# Recognition of V-type ATP synthase subunit F by a nanobody

The target is V-type ATP synthase subunit F from Candidatus Lokiarchaeota archaeon.

Target sequence: MSEQKKIHIIGYDELVILMGLLGIEGTVVDDSNKFMDIFEKLTQNSAISVILIAMDLPDNIIDYLIDFKINTSKPFIYLIPDIFQKGIDERSVFLKKIYKQKGKLLP

Starting nanobody, numbered sequentially rather than by an antibody scheme: QLQLVESGGGLVQAGGSLRLSCTASGSIDASGWFRQGPGKEREFVAVIILSSGRTYYVDSVKGRFTISRDNAKNTLYLQMNSLKSEDTAVYYCAAVDVKDNENSHYWGKGTRVTVSS

Structure prediction before any mutation:
């Protein structure tokens, strides 16, 4: 019996909604004060192997996430750039790459 | 459960146009079109976020395809112009809603588009 490995996104509604169209489960958080509780719950879920973070965070939380990446082997943490501040061509390339990589990470 | 019904597929000559439609049975926060060509993996084509009106397109369709929405009919459209043989695929409507801060994802059954040379 194989354990499912999932990608989960946490952050602002528009990117969480968009990733949902690509088949990526996610949690909307629009208040950085609520980020840590949700992040910690996600790290306790053994089915989640990758956490994508799509929101602005204060420096103390960024520092924590850096330490987490250095000291913890799972889940993998990726900060998603704010694609809505990029040009339309860059946004479309980013979405295509995410959709393609998602398929490789999930069976 | 939310249901998505696509229509508008068919056979068209290269250089021609088609308009795909997708009607949703309930409220959605975003929707889009995906396609799977013969022997290829499914790829994103175009998406629209309903609250912001933001749209996103794969490079290969930019300038040729336009995604739009009629809110009164709860219907998503894909206007496909200047069609090429590589646009031949099954086109799937997809949608997302967010309830209790969690996203949920839905697919239509697909509509076939064949572009002949």
């Amino acid at each position: 019996m194989s354990e499912q490995k999932k990608i989960h996104i946490i952050g602002y509604d528009e990117l969480v909604i968009l990733m949902g169209l690509l088949g990526i489960e996610g949690t909307v958080v629009d208040d950085s004060n609520k980020f840590m509780d949700i992040f910690e719950k996600l790290t306790q879920n053994s089915a989640i192997s990758v956490i994508l973070i799509a929101m602005d965070l204060p420096d103390n939380i960024i520092d924590y996430l850096i330490d987490f990446k250095i000291n913890t082997s799972k889940p993998f943490i990726y900060l998603i750039p704010d694609i809505f501040q990029k040009g339309i061509d860059e946004r479309s390339v980013f979405l295509k790459k995410i959709y393609k990589q998602k398929g490789k990470l999930l069976p | 459960q939310l249901q998505l019904v696509e229509s508008g597929g068919g056979l068209v000559q290269a250089g021609g146009s088609l308009r795909l439609s997708c009607t949703a049975s309930g409220s959605i926060d975003a929707s889009g079109w995906f396609r799977q060509g013969p022997g290829k993996e499914r790829e994103f084509v175009a998406v629209i976020i309903l609250s912001s009106g933001r749209t996103y397109y794969v490079d290969s369709v930019k300038g040729r395809f336009t995604i739009s929405r009629d809110n009164a009919k709860n219907t998503l459209y894909l206007q496909m112009n200047s069609l090429k043989s590589e646009d031949t695929a099954v086109y799937y409507c997809a949608a997302v809603d967010v309830k209790d801060n969690e996203n949920s994802h839905y697919w239509g059954k697909g509509t076939r588009v064949t572009v002949s040379s």

All structures and binding effects described here are computed predictions, not measurements.

## Step 1: Y56D

Scoring of Y56D against the target places it level with the incumbent, the starting design, in predicted binding. The binder's tyrosine rests against target L18, R91 and L95, whereas aspartate hydrogen-bonds to target S92. Binder Y57 and V58 also lose contacts. The new bond may offset some lost packing, but the change is not kept.

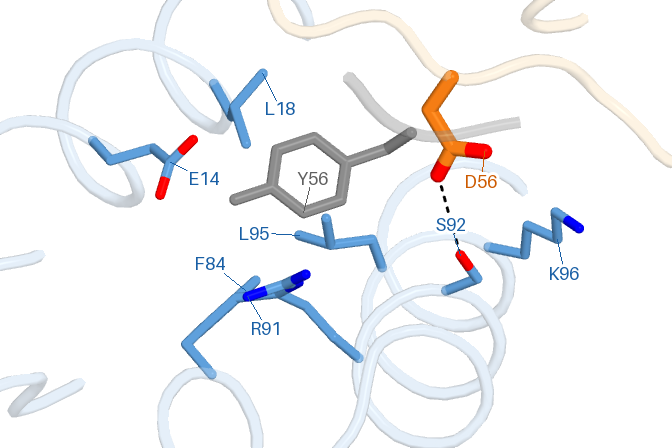
Y56D, with the old side chain gray, the new one orange, and target residues including L18, R91, S92 and L95 blue. Here and below, any dashes link polar atoms that lie close in one sampled model; the description keeps to bonds found in a majority of the models.

## Step 2: N101L

N101L is tried; binding drops sharply, per model. The binder's asparagine lies against target V28, and their backbones share a hydrogen bond. With leucine, no reliable complex emerges. Asparagine readily adopts backbone angles that are costly for leucine, so the change may distort this binding loop.

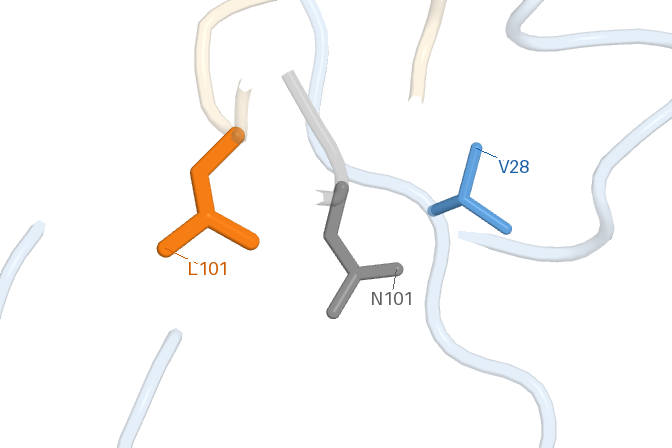
N101L beside target V28.

## Step 3: A94P

Predicted binding after A94P deteriorates severely. The binder's alanine only grazes target L21, and the proline variant cannot be placed with confidence. So slight a contact hardly explains the loss. More plausibly, proline, with its constrained ring and missing amide hydrogen, disturbs the strand leading into the binder's long loop.

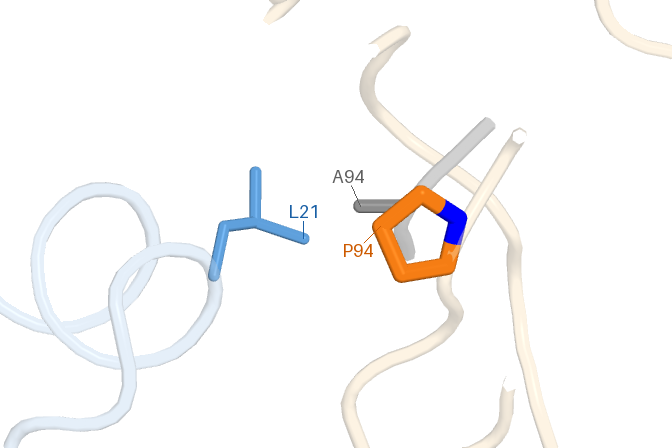
A94P near target L21.

## Step 4: N101L + H105M

Computed scoring places N101L + H105M far below the incumbent. Before the changes, binder N101 pairs with target V28, while binder H105 touches target G20, L21 and G23 and hydrogen-bonds to the L21 backbone. Afterward there is no dependable binding geometry. Since N101L alone is similarly damaging, the effect of methionine remains unknown.

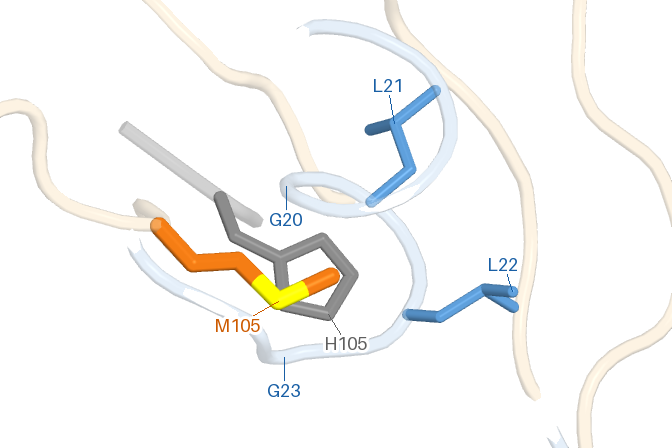
H105M with target G20, L21, L22 and G23.

## Step 5: E102L

With E102L, modelled binding holds steady. The binder's glutamate both touches and hydrogen-bonds to target T27, and leucine keeps only the packing. That bond apparently adds little, perhaps because water is an equally good partner. Glutamate stays.

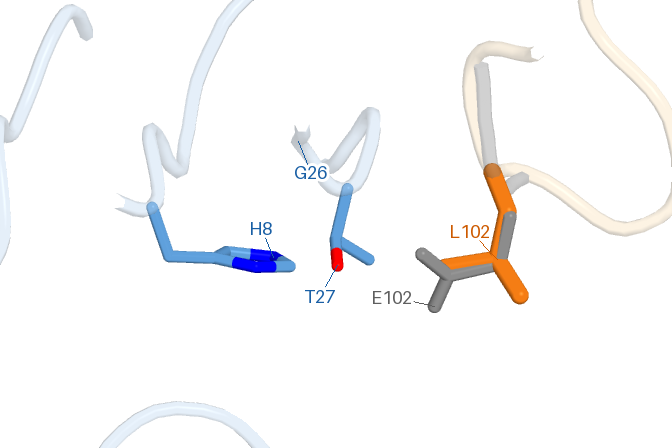
E102L with target H8, G26 and T27.

## Step 6: R54I

Predicted binding after R54I remains comparable. The binder's arginine forms a salt bridge with target E14 but also lies near the positive charge of target R91. Isoleucine merely brushes target F84. Losing an attraction and a repulsion together may roughly cancel out, and the starting design remains the incumbent.

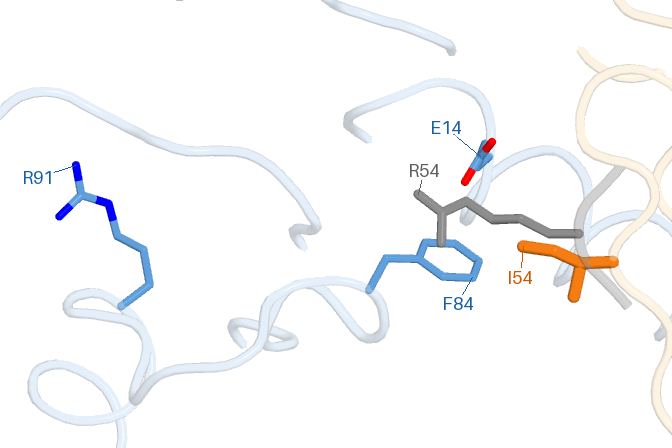
R54I among target E14, F84 and R91.

## Step 7: V98I + H105R

Scoring of V98I + H105R places the pair above the incumbent in predicted binding. Binder I98 meets target I17 and V28 as valine does, with slightly more hydrocarbon to bury. Binder R105 preserves histidine's packing and hydrogen bond at target L21 but leaves G20 and G23, while binder N103 gains contact with G20. Neither change can be credited separately, and both are carried forward.

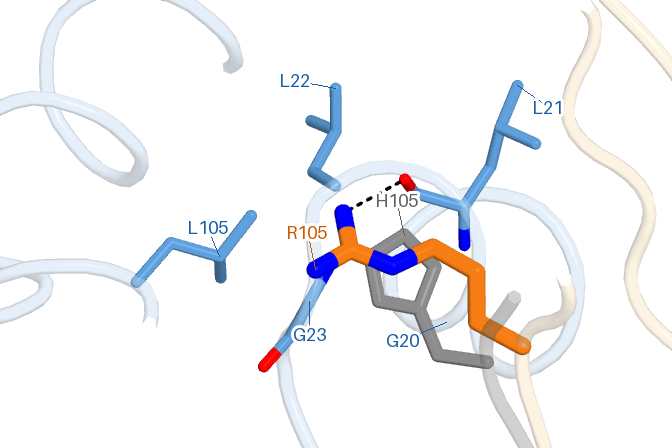
H105R with target G20, L21, L22, G23 and L105.

## Step 8: D97V

D97V is tried; binding rises, per model. Neither residue at binder position 97 makes lasting contact with the target, and binder Y56 loses its contact with target R91, so the contacts do not explain the gain. Valine favors extended backbones and may steady its neighbors V96 and I98. The change joins the incumbent.

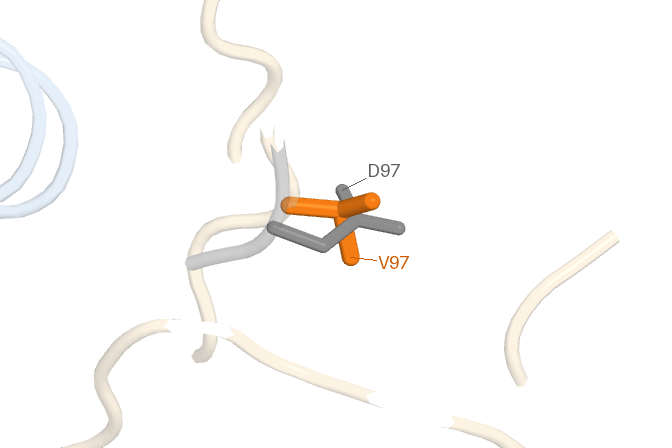
D97V, with no target residue near enough to be drawn.

## Step 9: A30G

Predicted binding after A30G improves. The binder's alanine skims target I17, and glycine lightly touches both I17 and L21. Elsewhere, binder I49 gains contact with I17, while target Y99 gains packing from binder F34 and a hydrogen bond from the backbone of binder R42. Removing a methyl group may let the nanobody settle differently against the target's helices. Glycine is carried forward.

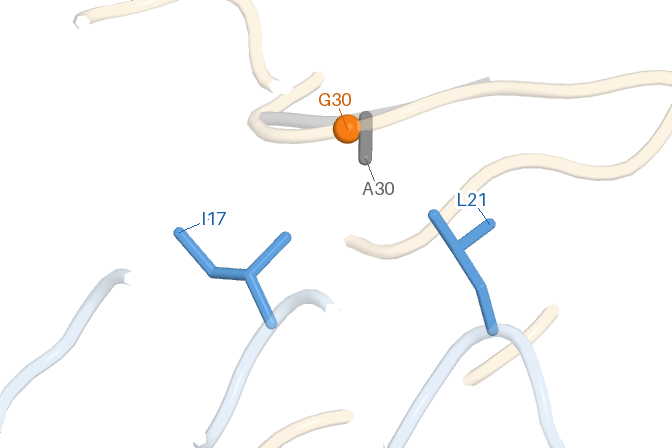
A30G facing target I17 and L21.

## Step 10: G30I + N101S

Computed scoring puts G30I + N101S far below the incumbent. Unlike glycine, binder I30 presses against target I17, L18 and L21, but binder F34, R42 and F44 all lose target Y99. Binder S101 retains the backbone bond to target V28 without asparagine's packing. Bulk at position 30 may tilt the binder away from Y99, although serine could also be responsible for the decline.

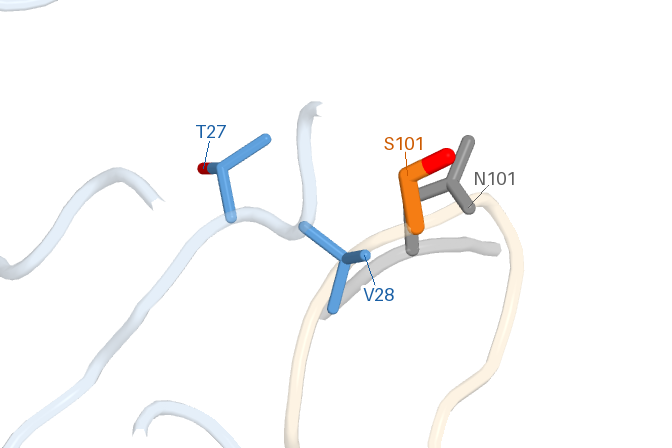
N101S beside target T27 and V28.

## Step 11: E102Q

With E102Q, binding holds steady in the model. In this incumbent, binder E102 has only glancing contact with target G26 and T27. Glutamine lies against T27 and hydrogen-bonds to it, again suggesting that this bond is worth little. The change is not adopted.

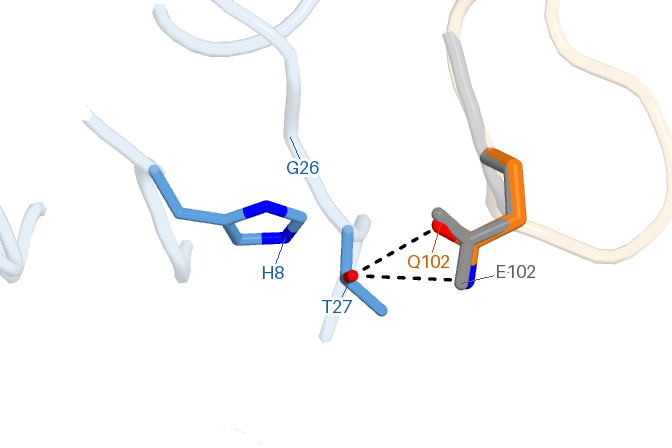
E102Q near target H8, G26 and T27.

## Step 12: R54W

Expected binding after R54W remains comparable. The binder gives up arginine's contacts with target E14 and F84, along with its proximity to R91, and lays tryptophan against target L18 and L95. Meanwhile, binder F34 and R42 lose target Y99. New hydrophobic burial may just balance these losses, and arginine stays.

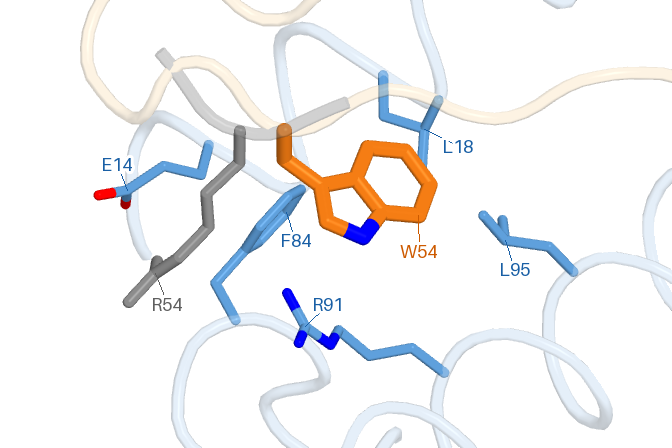
R54W among target E14, L18, F84, R91 and L95.

## Step 13: N101G + E102Q

Scoring of N101G + E102Q predicts binding level with the incumbent, which is retained. Binder G101 loses asparagine's packing against target V28 but keeps the backbone bond, and Q102 again bonds to target T27. Because E102Q alone is neutral, glycine appears to be tolerated. Glycine shares asparagine's ease in unusual turns, which suggests that backbone shape matters more here than side-chain contact.

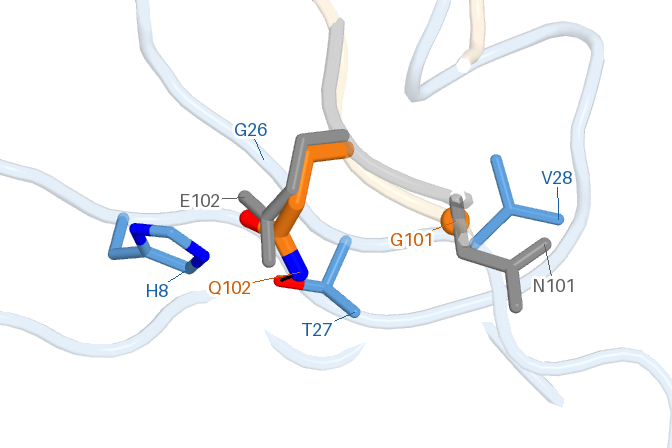
N101G + E102Q with target H8, G26, T27 and V28.

## Step 14: G30A + I98V

G30A + I98V is tried; binding drops, per model. Both changes restore starting residues. Binder V98 still meets target I17 and V28, while A30 loses glycine's faint contact with target L21. Binder I49 and F44 also part from target I17 and L22, respectively. The result agrees with the preference for glycine in step 9, but leaves the separate value of I98 unresolved.

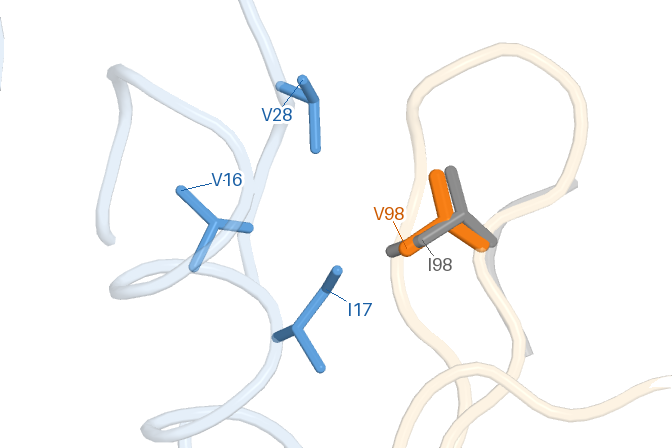
I98V with target V16, I17 and V28.

## Step 15: I49V

Predicted binding after I49V stays much the same. The binder's valine reaches target E14, I17 and L18 just as isoleucine does. Either branched hydrophobic side chain seems sufficient to cover this part of the helix, and the incumbent keeps isoleucine.

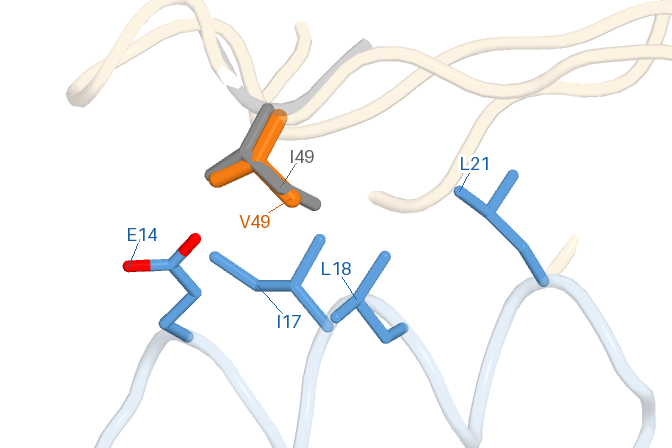
I49V facing target E14, I17, L18 and L21.

## Step 16: R54N

Computed scoring places R54N level with the incumbent. The binder's asparagine keeps contact with target E14, replacing the salt bridge with a hydrogen bond. It loses target F84 but brings no positive charge near target R91. As with isoleucine and tryptophan, the salt bridge appears dispensable. The change is not kept.

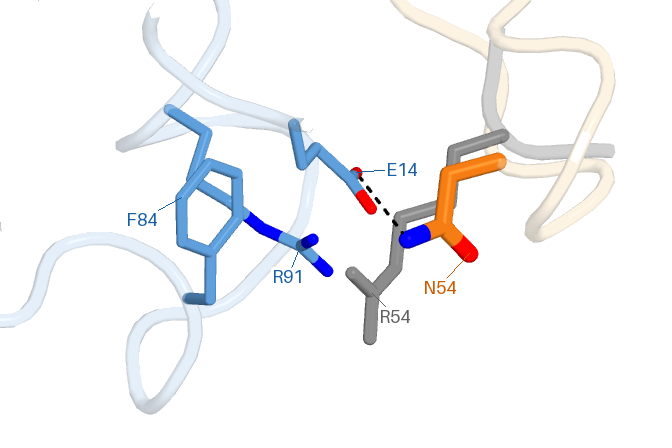
R54N among target E14, F84 and R91.

## Step 17: V96W

With V96W, modelled binding falls steeply, and the incumbent stands. Both side chains contact target I17, G20 and L21, but with tryptophan, binder S52 loses its hydrogen bond to target E14, and binder F44 and Y56 lose target Y99 and L95, respectively. New contacts with target L18 and I88 do not compensate. Valine probably fits the shallow hollow at G20, where a large indole ring would force the binder to shift.

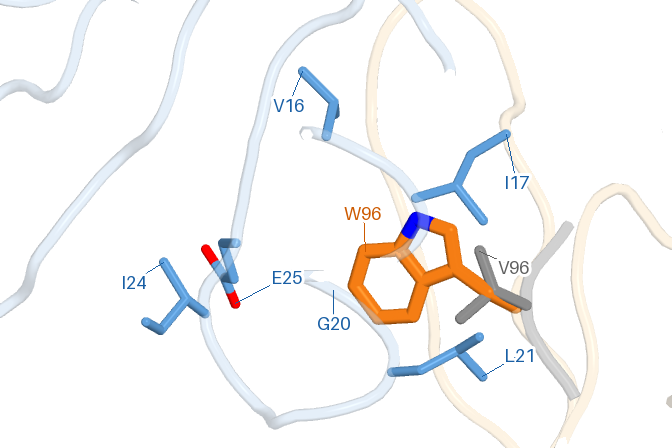
V96W with target residues including V16, I17, G20 and L21.

## The final design

The best design carries A30G + D97V + V98I + H105R and is predicted to bind far better than the starting nanobody, with a confidently modelled interface.

Final sequence: QLQLVESGGGLVQAGGSLRLSCTASGSIDGSGWFRQGPGKEREFVAVIILSSGRTYYVDSVKGRFTISRDNAKNTLYLQMNSLKSEDTAVYYCAAVVIKDNENSRYWGKGTRVTVSS

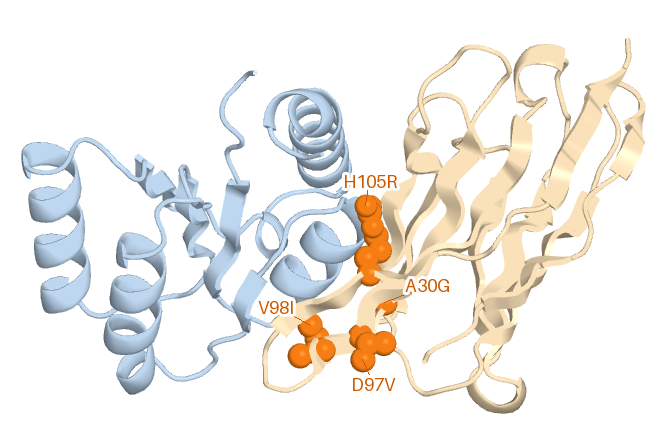
The final complex, with the target pale blue, the binder pale orange, and side chains that differ from the start as orange spheres.

## What this target wants from a binder

The predictions favor a close, mostly hydrophobic fit over the target helix bearing I17, L18, G20 and L21. Binder V47, I49, V96 and I98 supply it with compact, branched side chains. Valine serves as well as isoleucine at 49, whereas tryptophan at 96 is strongly disfavored. Nearby, glycine is preferred to alanine at 30, and isoleucine there is suspect, though tested only in a pair. The binder's aromatic F34 and F44 extend the interface to target Y99.

Along the target segment from I24 to V28, the models favor backbone recognition. Binder N103 hydrogen-bonds to the main chain of target V16, I24 and G26, although no alternative to it is tested. Binder position 101 pairs with target V28 and accepts asparagine or glycine. Binder R105, favored together with I98, bonds to the backbone of target L21. Valine is preferred to aspartate at binder position 97 despite having no steady contact, so residues that support the loop deserve attention too.

Binder positions 54, 56 and 102 tolerate the substitutions tried, with no predicted gain from new hydrogen bonds. The changes the predictions most clearly disfavor are those likely to crowd the central helix or distort the binder's backbone: tryptophan at 96, proline at 94 and leucine at 101.